The target is a bacterial pre-peptidase C-terminal domain family protein from Cytophagales, and the sequence may be just one domain of it.

Target sequence: MSWFHPSPTPVTNAPCSAKQIVRKGISSLPKGFTFLKGYPVNGLGGKKKKIEYSYILSRNSKYLISLARKGRKNEGLKITLLNSRKKAIATSYVEGKYYDAIQYTCQRTGIYYIRFTYDTKKTSDYCSGGVLSFRR

Starting antibody Fv: VH: EVQLVESGGGLVQPGGSLRLSCAASGFTFDVDAYHWVRQAPGKGLEWVAYINPDEGSTSYADSVKGRFTISADTSKNTAYLQMNSLRAEDTAVYYCARGLPGPGNGFAMHYWGQGTLVTVSS VL: DIQMTQSPSSLSASVGDRVTITCRASQSDINDLAWYQQKPGKAPKLLIYSLGILKSGVPSRFSGSRSGTDFTLTISSLQPEDFATYYCQQGYNFRVTFGQGTKVEIK

A model of the two together, with the target as the first chain:
Amino acid sequence: MSWFHPSPTPVTNAPCSAKQIVRKGISSLPKGFTFLKGYPVNGLGGKKKKIEYSYILSRNSKYLISLARKGRKNEGLKITLLNSRKKAIATSYVEGKYYDAIQYTCQRTGIYYIRFTYDTKKTSDYCSGGVLSFRR
Amino acid sequence: EVQLVESGGGLVQPGGSLRLSCAASGFTFDVDAYHWVRQAPGKGLEWVAYINPDEGSTSYADSVKGRFTISADTSKNTAYLQMNSLRAEDTAVYYCARGLPGPGNGFAMHYWGQGTLVTVSS
Amino acid sequence: DIQMTQSPSSLSASVGDRVTITCRASQSDINDLAWYQQKPGKAPKLLIYSLGILKSGVPSRFSGSRSGTDFTLTISSLQPEDFATYYCQQGYNFRVTFGQGTKVEIK
């Protein structure tokens, strides 16, 4: 014996406003860090798990790449910083734990890649922002 | 399994030269940088040198700058320390070490070899 | 270069004691500090790195903390296997410095 029970009401999710989340991240920068670039990190409900941007970093400058999310939950979203040969040189996912930032002192001026990666097994929140800032 | 094996240690007279090797194996993840760290008998740890072949960067402790040269052959997964103009105070166990990427520059040393002894003595 | 002044140089403690070891940096913008354990005749073993990250396999009785230029390694309840020498280490501007070490001995 079986019967079908339809859903009682449609469930709608608010659209991803990654730009608003980035602005929140900018306002939360630590003292002494100057804003450089904001990155929308829209995972499209889990369909886009990897979002990558590039930036030219300068030797001896100290960079902060931080995450912004509405609930301050960083689980299931990591930052990977890659050099010009696409090798990972820093990551916010270490020893099975998620951190909300990378801090990197640049040793060589050149192009770097900032990769945001969702783990769909660990999060259902695919609307995030990244913020690049620096200090001397 | 991850392994770092140092070799090339031995007895050498002051003013002499020696080349240490660090053979890396078993790394299944991207790890580019090598460190040399030494420990004189009964003393603490002293960092010696760093190389990241992918970034084209090296760094040396002031105590060895101009006398020691770190290099790497990525095709052989091996780093080297060329030690010239050796002095009695260079007598130590020399360790090779490597670190995983972390939320910073990753200078923590997750993996260490067992060390090779260098004795500089008349 | 940044100097790391480690204190005490040695201490005696009993199993079950809470032990603290401090490293003081000569400047205030250190963001990456590691702690190592070394037993005689062995290579150092990484315990804690980068903002207090506990390396996989290290017991949770080990923790790291910071107050300004003071960095502290804490062992909340000392065990027999914890009698060793401990070193702090920083890597600012691609130059690495160790503290001079702290020997933890059985009381």

The site spans strands and loops. Target Ala88, Ile89, Ala90 and Val94 offer nonpolar surface, Gln103 to Gln107 add polar and aromatic groups, and the charged residues include Lys62, Lys87, Glu95 and Arg108. Numbering runs sequentially along each chain, with antibody residues marked VH or VL. All structures and binding effects here come from computation, with none measured. Each design is compared with the parent, the best design up to that point.

What does VH p.Asp32Asn do in CDR-H1?

The design scores above the starting antibody and becomes the parent. The aspartate has no stable contact with the target, and the asparagine only grazes target Ile89. Removing a charge near a nonpolar side chain may help, though so faint a contact explains little.

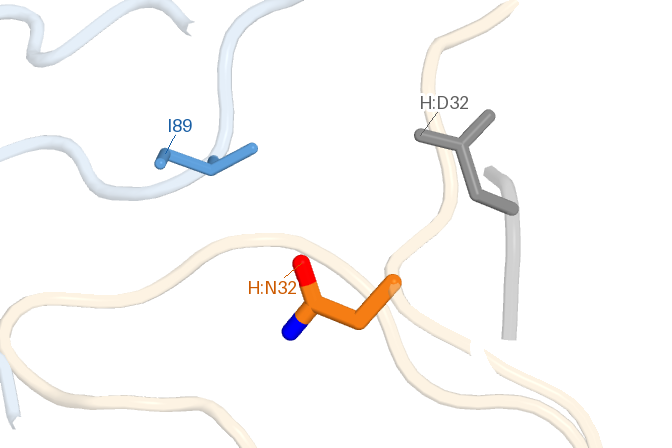
VH p.Asp32Asn near target Ile89, with the old binder overlaid on the new pose, the old side chain gray, the new one orange and the target blue. The close-ups each come from a single predicted structure, whose polar contacts are dashed; the text goes by what most predictions agree on, which may be fewer bonds.

How does VH p.Pro101Leu fare in CDR-H3?

It also scores above the parent and is carried forward. Proline rests against target Ile89, while leucine covers both Ala88 and Ile89, so its longer nonpolar side chain probably fills this patch better. VH Glu55 also comes to lie against Ile89. The gain comes despite VH Asp30 losing a hydrogen bond to the target's Ala88 backbone and VL Ile53 leaving target Val94 and Glu95.

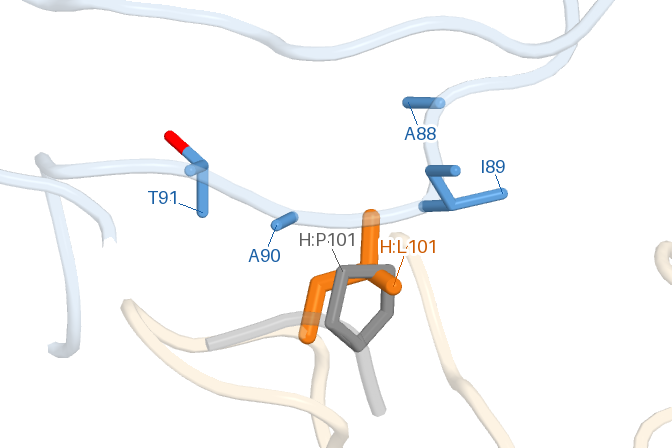
VH p.Pro101Leu with target Ala88, Ile89, Ala90 and Thr91.

What happens with VH p.Gly102Thr?

This design scores below the parent. The CDR-H3 glycine makes a backbone-to-backbone hydrogen bond with target Thr91. Threonine loses it and merely brushes target Ala90, Thr91 and Val94, while VH Asn105 loses its bond to the backbone of target Thr105. A side chain here may keep the main chains from meeting.

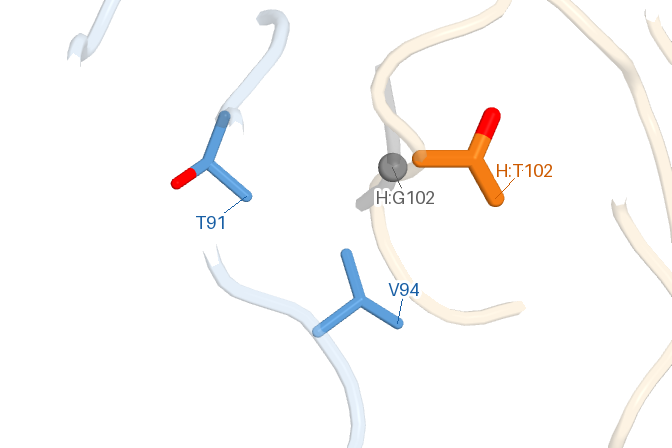
VH p.Gly102Thr with target Thr91 and Val94.

And VH p.Gly102His at the same position?

It too scores below the parent. Histidine lies against target Val94, but the Thr91 bond is again missing, and VL Tyr49 and VL Phe94 lose their packing against target Glu95 and Thr105, respectively. Together, the two substitutions suggest that glycine's close backbone approach is worth more than added side-chain contact.

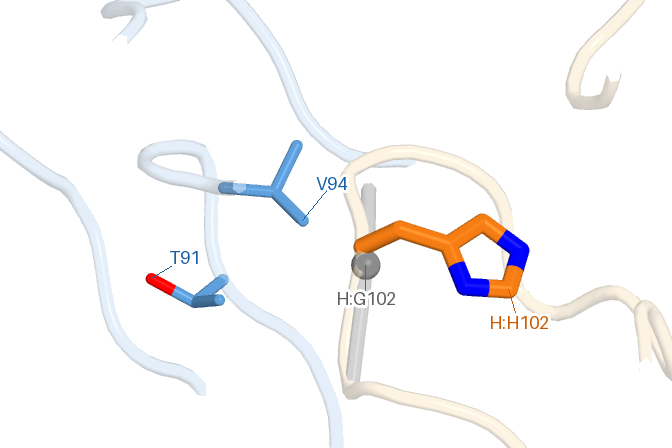
VH p.Gly102His with target Thr91 and Val94.

What comes of VH p.Leu101Phe?

The design scores far below the parent. Leucine sits on target Ala88 and Ile89, whereas with phenylalanine the complex cannot be modelled with confidence. The rigid ring may be too bulky, but there are no reliable contacts to confirm this.

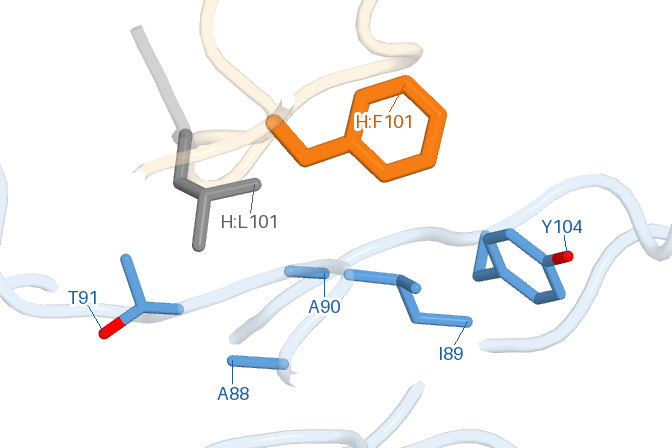
VH p.Leu101Phe with target Ala88, Ile89, Ala90, Thr91 and Tyr104.

How about VH p.Leu100Phe, one residue earlier?

Again the result is far below the parent. Leucine lies against target Glu95, and phenylalanine against Val94 instead. Other CDR-H3 residues gain contacts with target Tyr99, Tyr104 and Thr105, but VH Leu101 leaves Ala88 and VH Gly102 loses its backbone bond to Thr91. The ring seems to disturb how the loop is seated.

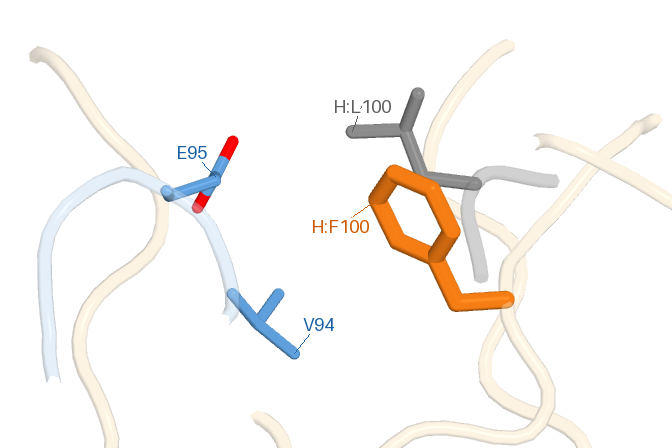
VH p.Leu100Phe with target Val94 and Glu95.

What is the effect of VL p.Phe94Leu in CDR-L3?

It scores about level with the parent, which stays in place. Phenylalanine touches target Thr105 and Gln107, and leucine keeps only Gln107. The ring and its extra contact appear dispensable.

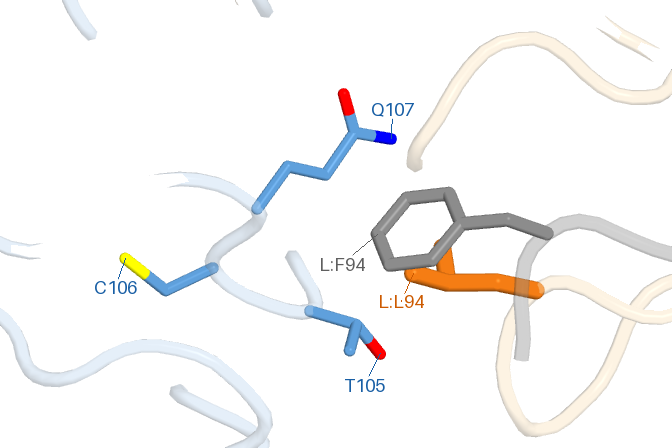
VL p.Phe94Leu with target Thr105, Cys106 and Gln107.

Where does VH p.Gly104Tyr leave the design?

It falls below the parent. This CDR-H3 glycine lightly touches target Ile89, Ala90, Gln103 and Tyr104. Tyrosine settles against Gln103 alone, and VH Asn105 stops packing against target Thr105. There may be too little room for a side chain without moving its neighbours.

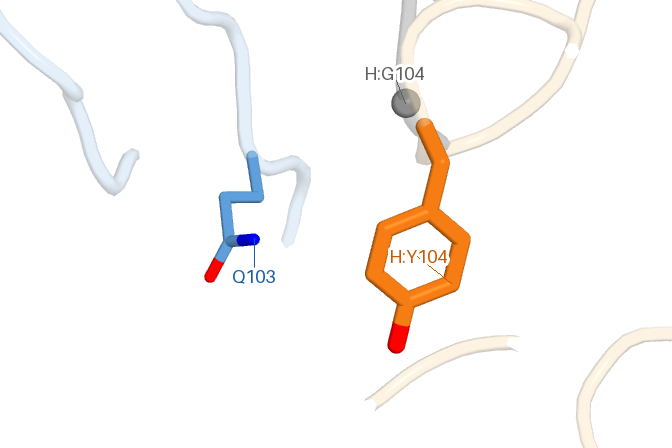
VH p.Gly104Tyr with target Gln103.

What about VH p.Leu101Ile?

The design scores below the parent. Isoleucine keeps leucine's contacts with target Ala88 and Ile89 and adds Ala90 and Thr91, so the contacts alone do not explain the drop. Since leucine also outscores proline and phenylalanine, shape probably matters here, and isoleucine's branch near the backbone may suit the loop less well.

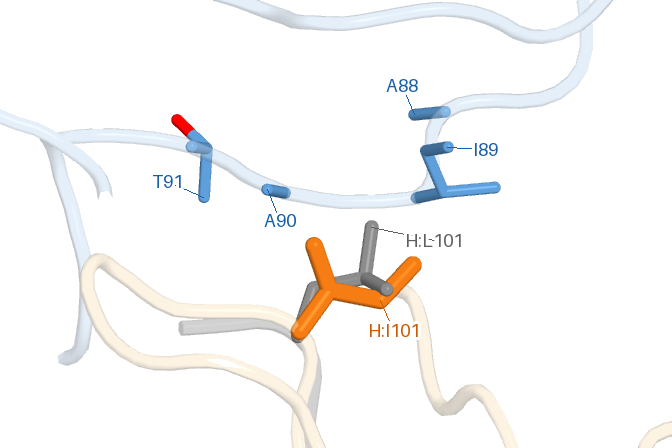
VH p.Leu101Ile with target Ala88, Ile89, Ala90 and Thr91.

What follows from the framework substitution VL p.Tyr49Asn?

It scores far below the parent. Tyrosine lies across target Val94 and Glu95 and hydrogen-bonds to Glu95, while the asparagine design yields no dependable model of the complex. Asparagine can form hydrogen bonds too, but presumably lacks the reach and broad surface needed here.

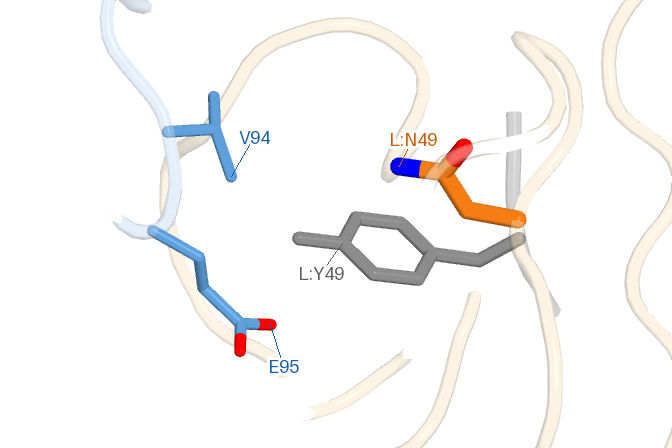
VL p.Tyr49Asn, overlaid on the parent's pose, with target Val94 and Glu95.

How does VH p.Ser57Arg do in CDR-H2?

This design scores above the parent and replaces it. Serine's hydrogen bond to target Gln107 is gone, and the arginine sits near target Arg108, where like charges would normally repel. Elsewhere, VH Leu100 gains packing against target Val94 and VL Tyr49 loses it against Glu95. These contacts give no clear reason for the improvement.

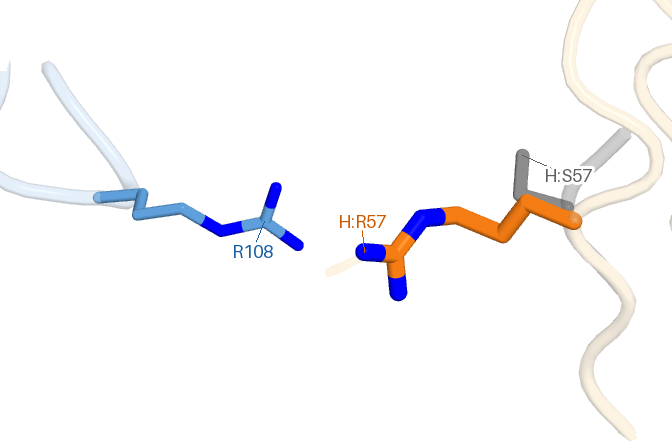
VH p.Ser57Arg near target Arg108, with the old binder overlaid on the new pose.

What does VH p.Asp54Asn bring to the same loop?

The score is far below the parent's. The aspartate, which forms a salt bridge with target Lys87 in the starting antibody, only skims it in the parent. Asparagine hydrogen-bonds to the target's Ala88 backbone, and the antibody shifts. VH Val31 gains contact with target Ala88 to Ala90, but VH Glu55 loses its bond to Asn83, VH Leu100 leaves Glu95 and VH Leu101 leaves Ala88. The negative charge may help position the antibody by this basic loop.

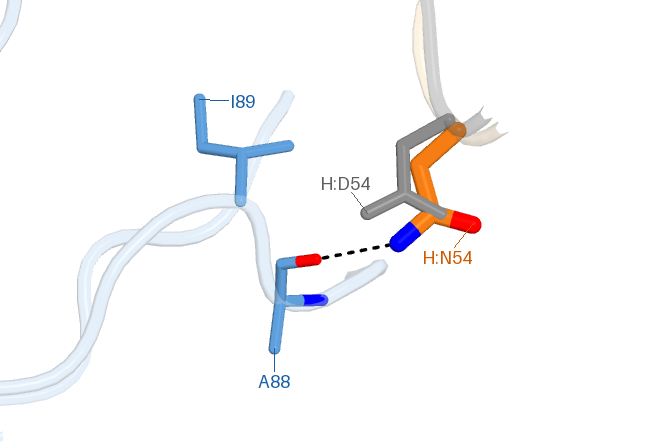
VH p.Asp54Asn near target Ala88 and Ile89, with the old binder overlaid on the new pose.

How does VL p.Tyr92Asp compare?

It scores below the parent. The CDR-L3 tyrosine hydrogen-bonds to target Asn60, and aspartate trades that for a salt bridge with target Lys62. A charge pair competing with water may not make up for the longer aromatic side chain and its bond.

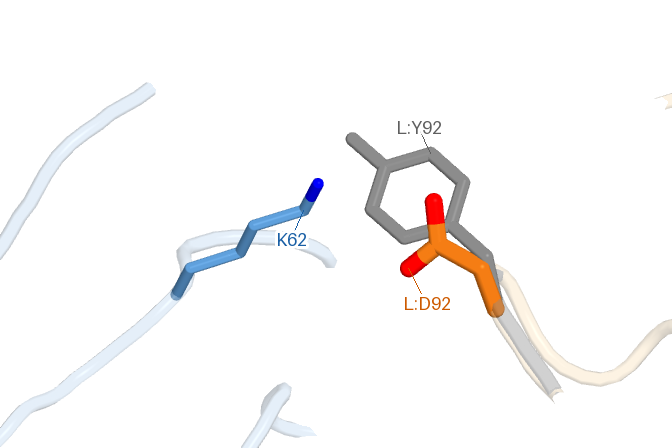
VL p.Tyr92Asp near target Lys62, with the old binder overlaid on the new pose.

What does VL p.Ser56Thr do in CDR-L2?

The score is essentially unchanged, and the parent is kept. Both residues bond to target Glu95 through their backbone, and threonine adds a side-chain hydrogen bond. Glu95 also gains packing from VH Phe29 and a salt bridge from VL Lys55, while VH Leu100 leaves target Val94. The gains and the loss may cancel.

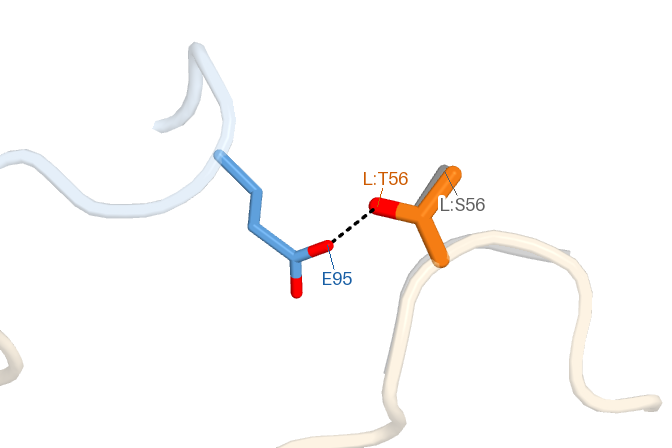
VL p.Ser56Thr with target Glu95.

What happens with VH p.Gly104Asp?

The design scores below the parent. Of glycine's light contacts, aspartate keeps only target Gln103, and the binding pose moves. VH Val31 reaches target Ile89 and Ala90 and VH Tyr50 bonds to Gln107, but VH Leu100 and VH Leu101 lose their packing on Glu95, Ala88 and Ile89. As with tyrosine, a side chain here seems to unsettle the loop.

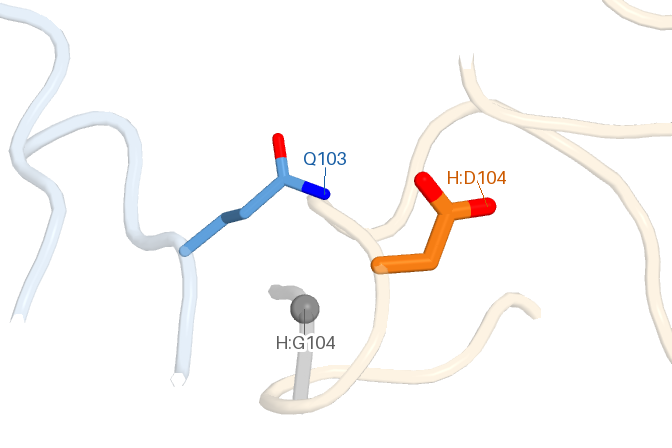
VH p.Gly104Asp with target Gln103.

Which design is best overall?

It is the one carrying VH p.Asp32Asn + p.Pro101Leu + p.Ser57Arg, with VL unchanged. It scores far above the starting antibody, and its interface is predicted with confidence.

Its sequence: VH: EVQLVESGGGLVQPGGSLRLSCAASGFTFDVNAYHWVRQAPGKGLEWVAYINPDEGRTSYADSVKGRFTISADTSKNTAYLQMNSLRAEDTAVYYCARGLLGPGNGFAMHYWGQGTLVTVSS VL: DIQMTQSPSSLSASVGDRVTITCRASQSDINDLAWYQQKPGKAPKLLIYSLGILKSGVPSRFSGSRSGTDFTLTISSLQPEDFATYYCQQGYNFRVTFGQGTKVEIK

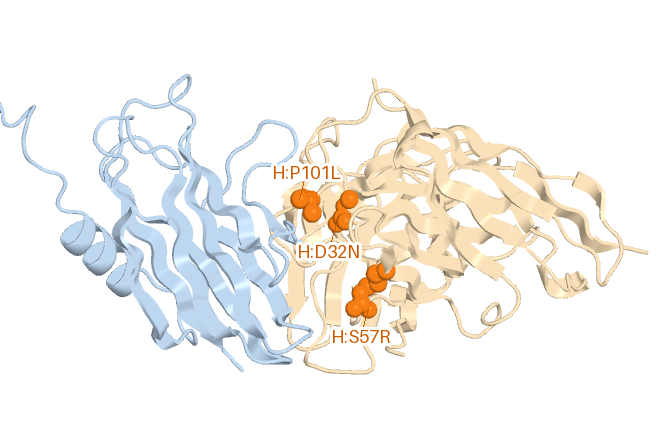
The whole final complex, with the target pale blue, the binder pale orange and the side chains of VH p.Asp32Asn + p.Pro101Leu + p.Ser57Arg as orange spheres.

What does this target want from a binder?

The predictions favor a closely seated CDR-H3. VH Leu100 covers target Val94 and Glu95, VH Leu101 covers Ala88 and Ile89, VH Gly102 and VH Pro103 pair their backbones with Thr91 and Gln103, and VH Asn105 holds Tyr104 and Thr105. Around this core, they favor tyrosines at VL 49 and 92, bonding to target Glu95 and Asn60, and aspartate at VH 54. Asparagine at VH 32 and arginine at VH 57 are preferred for less clear reasons, while VL 94 tolerates leucine and VL 56 threonine.

The predictions argue against phenylalanine at VH 100 or 101, isoleucine at VH 101, side chains in place of the glycines at VH 102 and 104, and short polar replacements for the two VL tyrosines. An added contact is not expected to help when it costs the loop its backbone bonds or its leucine packing.